Student: The target is a bacterial flavin reductase family protein: MITVKDLQPHPLDQVHRLIEPGPVILVTTRHRGIPNVMTNGFNMMVRHDPPLIACTIGPWDHSYQTLVETGECVISVPTADMAATVVDIGNCSGADVDKFEEFDLTAVSAAEVQAPLVAECFANIECRVADSSLVAPYSLFLLEAVRAWTDPSEPQPQLFHHRGDGTFTLDGPTVELKDRMTKWQYLV

The starting nanobody, numbered sequentially like the target, is: QVQLVESGGGLVQAGGSLRLSCAASGSIPSNSDRGWYRQAPGKQRELVAAISSNGNTNYADSVKGRFTISRDNAKNTVYLQMNSLKPGDTAVYYCNLDQGGAFMFKQYWGQGTQVTVSS

Backbone model:
Amino acid sequence: MITVKDLQPHPLDQVHRLIEPGPVILVTTRHRGIPNVMTNGFNMMVRHDPPLIACTIGPWDHSYQTLVETGECVISVPTADMAATVVDIGNCSGADVDKFEEFDLTAVSAAEVQAPLVAECFANIECRVADSSLVAPYSLFLLEAVRAWTDPSEPQPQLFHHRGDGTFTLDGPTVELKDRMTKWQYLV
Amino acid sequence: QVQLVESGGGLVQAGGSLRLSCAASGSIPSNSDRGWYRQAPGKQRELVAAISSNGNTNYADSVKGRFTISRDNAKNTVYLQMNSLKPGDTAVYYCNLDQGGAFMFKQYWGQGTQVTVSS
């Protein structure tokens, strides 16, 4: 049973922690009041300050045109218990299906952008397009995080990661190595 | 493993029309997406139009209302109807076939066909 999370403010200077592990994510948009959600496996953290995230979104996706027009989206980070649902979201188009209704997802109003949060996801990152110069040649959007939310009752959420072949790795044990990272002692 | 062959390019007067075709052959993915891109000298290749496997379309702002993308799945062929052509539409036009989406971004490209719009 996929359940709603207790989303609380998350510091912008820690947004990188949500993306650096390389999770499968969702991207939400809203076109003239109508929300959509898509699955995204091609993403990366680009920069700490401002927090920049890169996503490739193809021009055949319904969300592409909305993101180009509105300049706003939410990046939502699902946990492993959502993996099957997240795959199913990626199998259909928001032009044909109301994905929030179809997949029993709860759209929550965001604070800074029109695109909705996904209440079932551990994390939600409100974003604005910071640089679209690579959209036309590479379908690559650079997104600045302007507000973020996490569920503090889940300090070690289990994420899932596509291996490129339809198999997925779930998070395993955490190893503490900060004492060996002598150049990087000020990590936040 | 996928081959794409464009046709229909050429020289046309401003205000005229051309219809580009792109036939796909080989091991064609069942839910492939198709598109047309163009590249003018000294510029990056840019999207012109895209059509998803279920028929949803997207267009570059510069061509909206003038260009129409369509597909014939039985023939594995995508078309670009180009009306009201302007000299700024002069470019090499490339079709593509993409198995893109949530977990894949794999593209195949044709060799390109020249479109020249004279003033």

Tutor: Every structure here, and every verdict on binding, is computed rather than measured.

Student: The first step changes the binder's A to F at position 50, S to V at 52, N to A at 56 and N to E at 58. Stronger binder, weaker binder or no change?

Tutor: Weaker, as predicted, with no reliable placement on the target. The parent's A50 and N58 rest against target P59, and N58 hydrogen-bonds to its backbone. Added bulk or charge may disturb that fit.

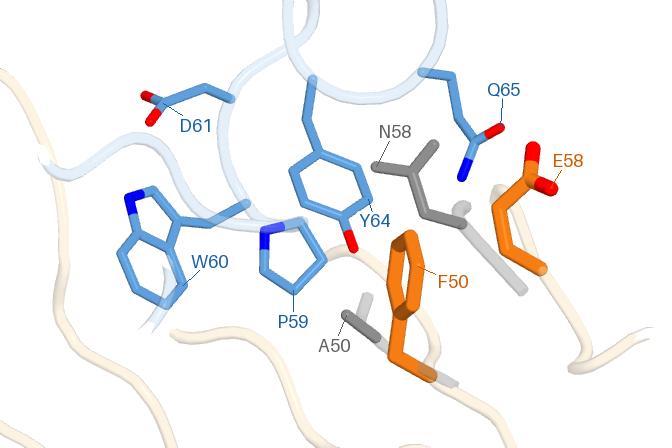
N to E at position 58 and A to F at 50 near target P59 and W60, with old side chains gray, new ones orange and target residues blue. These views use one predicted model apiece and draw its polar contacts as dashes; the text counts only contacts that most of the models share.

Student: Does A to P at position 50 hurt or help?

Tutor: It hurts predicted binding, and docking becomes uncertain. Proline may distort the strand holding this position against target P59.

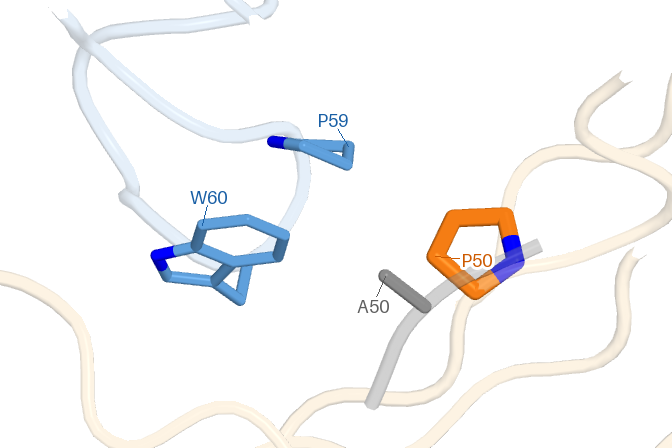
A to P at position 50 near target P59 and W60.

Student: Is N to S at position 58 stronger or weaker than the parent?

Tutor: Predicted weaker, again without a dependable pose. Serine may be too short for asparagine's hydrogen bond to target P59.

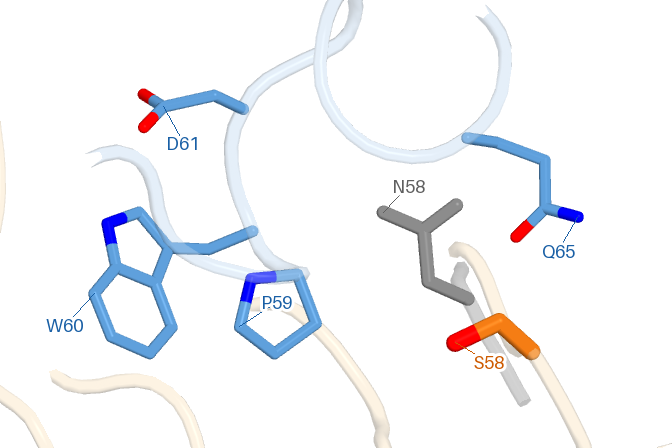
N to S at position 58 near target P59 and Q65.

Student: Does M to S at position 104 give the target a stronger partner?

Tutor: Yes, a far stronger one in the model, and it becomes the parent. Both side chains only graze target F42, so contacts don't explain the gain.

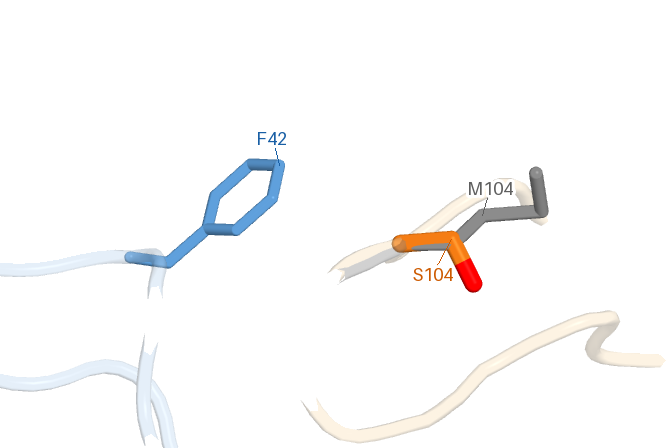
M to S at position 104 near target F42.

Student: How is binding's thermodynamic favourability affected by S to V at position 52, A to T at 102, F to V at 103 and S to F at 104?

Tutor: It is predicted to fall sharply, leaving no trustworthy pose. The parent's A102 makes a backbone hydrogen bond with target G41, while F103 nestles among target V24, T39, V87, H162 and F168. Valine may underfill that largely hydrophobic pocket, though any of the substitutions could contribute.

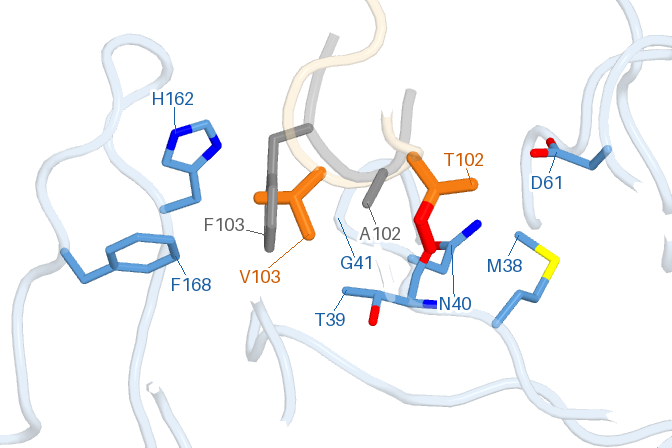
F to V at position 103 and A to T at 102 near target T39, G41 and F168.

Student: Are D to Q at position 33, A to P at 102, F to W at 103 and F to N at 105 predicted to strengthen or weaken binding?

Tutor: To weaken it greatly. Binder W103 still occupies the pocket, but N105 keeps only target F42 from the ring's broad patch. The binder's framework also lets go: Q44 loses target P137, and L47 loses target P59 and its backbone bond with A136.

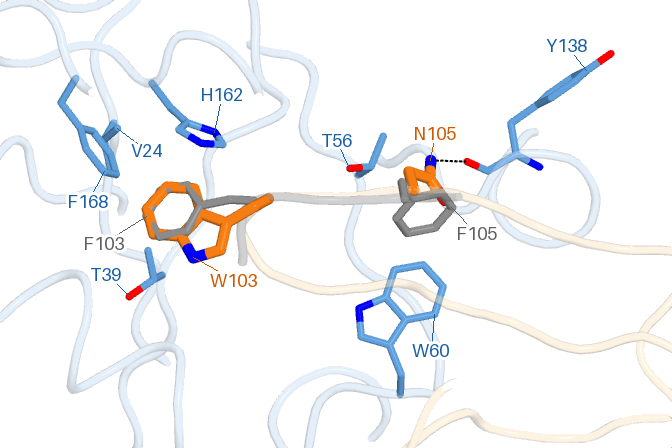
F to W at position 103 and F to N at 105 near target T56, H162 and F168.

Student: Which bin takes G to S at position 100: stronger, weaker or unchanged?

Tutor: Much weaker, by prediction. Serine presses against target W60, which glycine only brushed, so contacts don't explain the loss. This loop may rely on glycine's flexibility here.

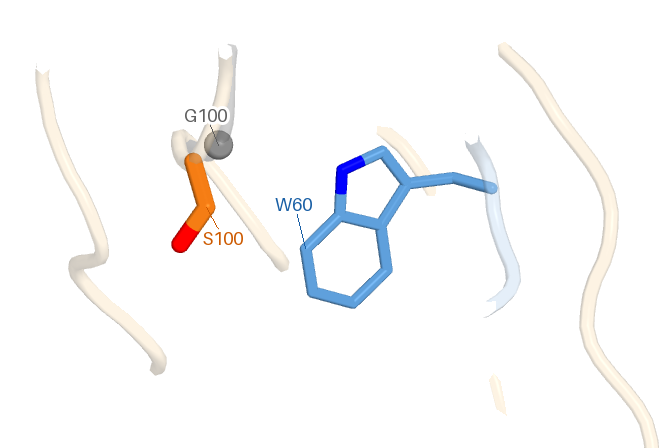
G to S at position 100 near target W60.

Student: Does Y to F at position 59 help or hurt?

Tutor: Neither, computationally, so the parent stays. Both rings just skim target Q65, suggesting the hydroxyl matters little.

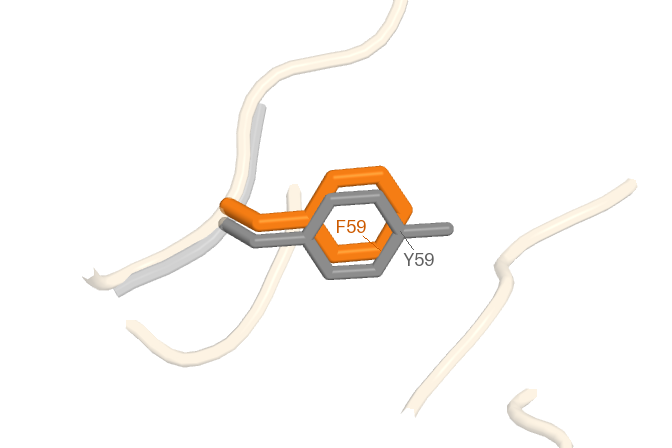
Y to F at position 59, with no target residue close enough to draw.

Student: Is the variant with S to N at position 52, G to E at 101, F to Y at 103 and S to Y at 104 stronger or weaker?

Tutor: Far weaker in the prediction, with no settled docking. Burying a hydroxyl in the pocket around binder F103 could be costly, as could crowding its neighbours.

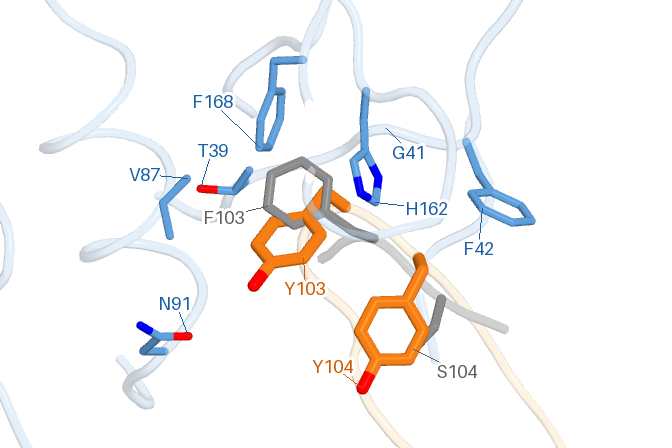
F to Y at position 103 and S to Y at 104 near target F42, V87 and F168.

Student: Do N to Y at position 56, D to A at 98 and Q to M at 107 make a stronger partner?

Tutor: Yes, a stronger predicted partner, and all are carried forward. Binder Y56 reaches target H62, whereas asparagine only brushed A95. Binder A98 keeps contact with target W60 without aspartate's charge, and M107 newly joins it. Nonpolar neighbours plausibly suit that tryptophan, though the credit can't be divided.

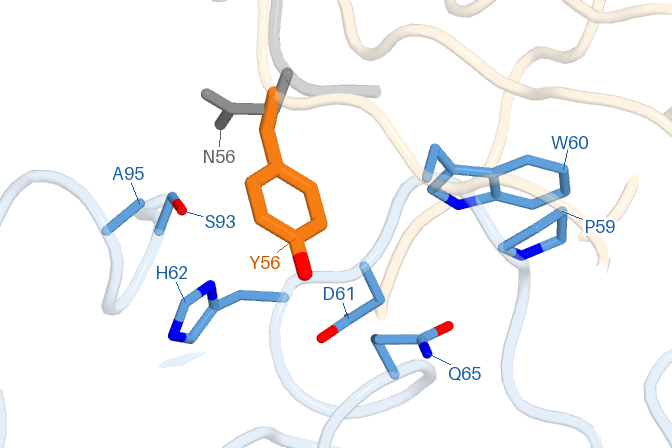
N to Y at position 56 near target H62 and A95.

Student: What happens to favourability with Y to S at position 56, Q to L at 99 and F to H at 105?

Tutor: Computed favourability holds about level, so the parent stands. Binder S56 gives up target H62, L99 makes no lasting contact, and H105 keeps target F42, T56 and W60. Neither original ring seems indispensable.

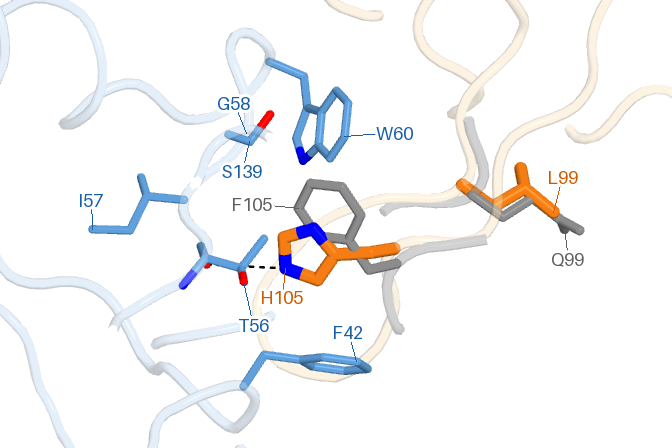
F to H at position 105 and Q to L at 99 near target F42, T56 and W60.

Student: Does F to N at position 105 alone strengthen or weaken binding?

Tutor: Neither; predicted binding stays about the same, and F105 stays. Asparagine retains only target F42, but binder A50 and the backbone of R34 now engage target W60, perhaps compensating.

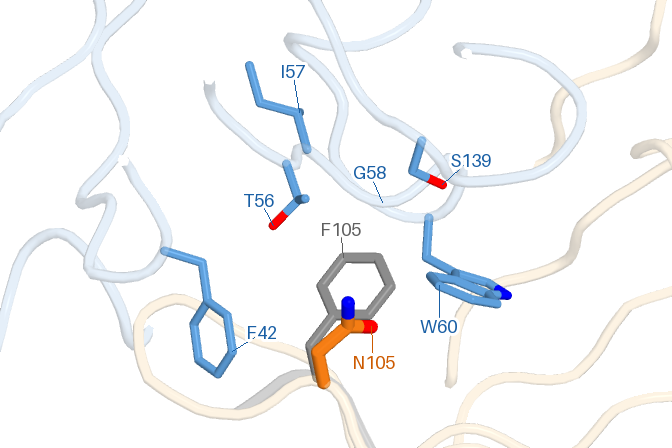
F to N at position 105 near target F42, T56 and W60.

Student: Sort N to K at position 54, G to M at 101 and F to S at 103: stronger, weaker or unchanged?

Tutor: Far weaker as modelled, with no convincing pose. The parent's N54 hydrogen-bonds to target D96, but the likelier cost is replacing the pocket-filling F103 with small, polar serine.

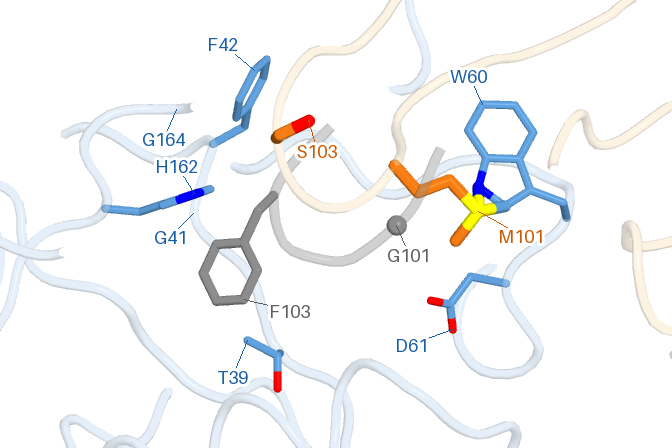
F to S at position 103 and G to M at 101 near target T39, W60 and H162.

Student: Does F to R at position 105 hurt or help?

Tutor: It hurts predicted binding badly, and placement becomes unreliable. In this parent, a long, charged side chain may not fit where the ring lies between target F42 and W60.

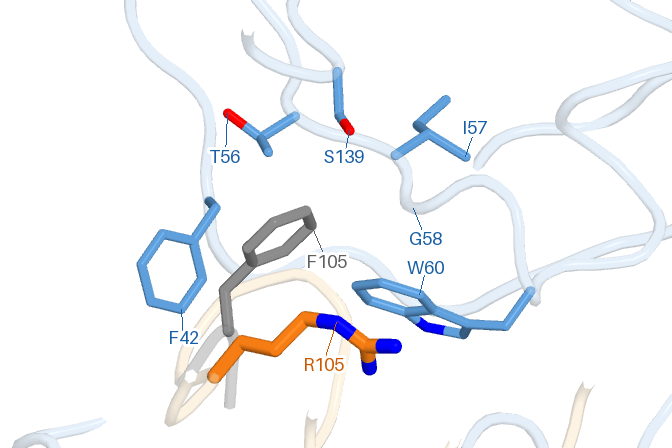
F to R at position 105, laid onto the parent's pose, near target F42, T56 and W60.

Student: Stronger or weaker with S to D at position 52, Y to H at 59 and G to Y at 101?

Tutor: Weaker, the model says. Binder S52 sits against target W60, whereas D52 hardly reaches it. H59 makes no steady contact, and Y101 merely grazes target W60 and G90. Charge beside the tryptophan may be part of the cost.

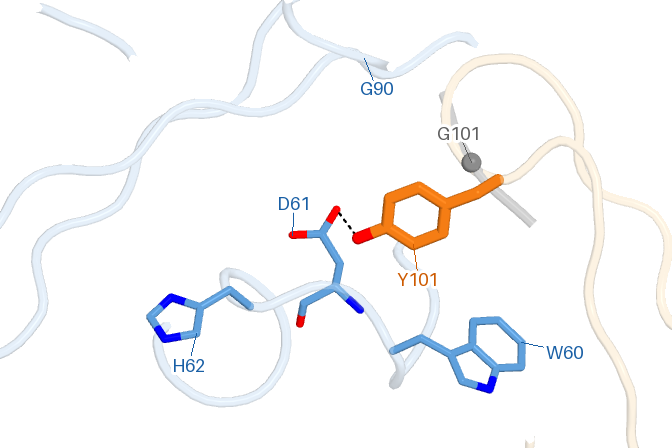
G to Y at position 101 near target W60 and G90.

Student: Does the target get a stronger partner from S to P at position 52, N to G at 58, N to R at 96 and S to K at 104?

Tutor: No, a far weaker predicted one, in a shifted pose. Binder P52 meets target P59 instead of W60, G58 abandons target Y64, and Q44 loses target P137 and Y138. Binder R96 and K104 make only glancing contact.

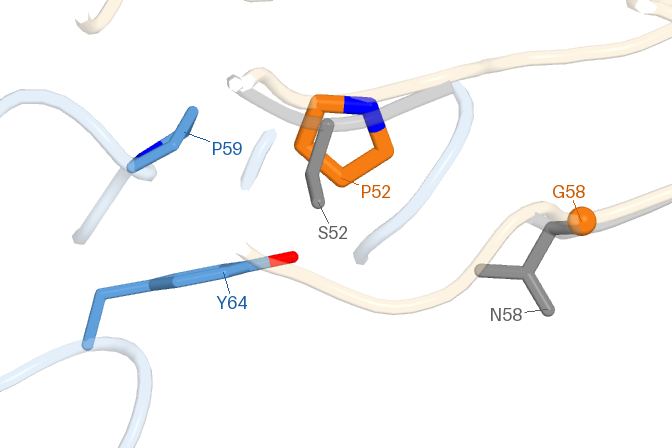
N to G at position 58 and S to P at 52 near target P59 and Y64, with the parent laid onto the new pose.

Student: How does favourability respond to N to D at position 54, G to S at 100, F to R at 105 and K to I at 106?

Tutor: It is predicted to rise, and all are kept. Binder R105 lies against target F42 and hydrogen-bonds to T56, including its backbone, while S100 leans on target W60. Binder D54 loses asparagine's bond to target D96, and I106 has no steady contact. S100 and R105 each lowered predicted binding alone, so context seems decisive: perhaps the loop settles differently, or removing K106 makes room for another positive charge.

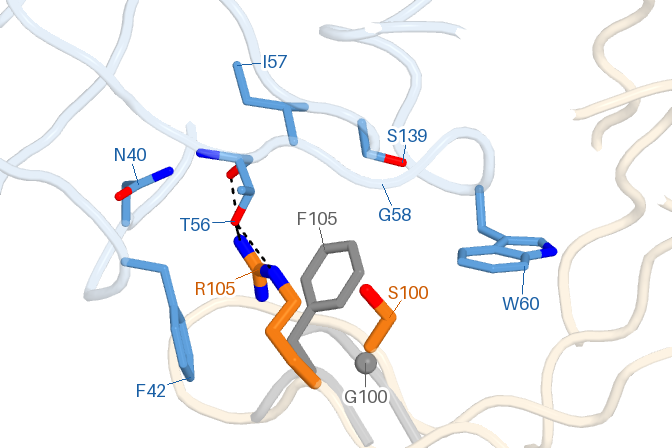
F to R at position 105 and G to S at 100 near target F42, T56 and W60.

Student: Which design is best overall?

Tutor: That last variant, predicted to bind far better than the start, with a confidently modelled interface: QVQLVESGGGLVQAGGSLRLSCAASGSIPSNSDRGWYRQAPGKQRELVAAISSDGYTNYADSVKGRFTISRDNAKNTVYLQMNSLKPGDTAVYYCNLAQSGAFSRIMYWGQGTQVTVSS

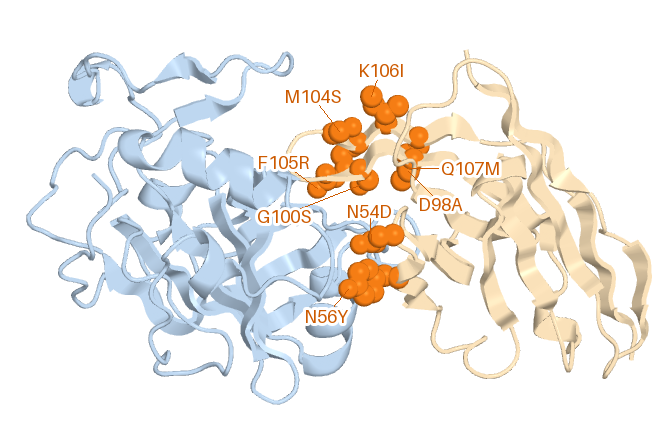
The final complex, with the target pale blue, the binder pale orange and side chains differing from the start as orange spheres.

Student: What does this target want from a binder?

Tutor: The predictions favor phenylalanine at binder position 103, in the pocket around target V87 and F168, with A102 bonding backbone to backbone with target G41. Every variant replacing F103 fares far worse, though always alongside other substitutions.

They favor small or nonpolar binder residues around target W60, such as S52, A98 and M107. Binder A50 and N58 hold target P59, while framework Q44 and L47 hold the target's loop from A136 to Y138. At binder position 104, serine beats methionine. Position 105 accepts phenylalanine or asparagine, and arginine only in combination.

They disfavor proline at binder position 50, shortening N58, and introducing S100 or R105 alone.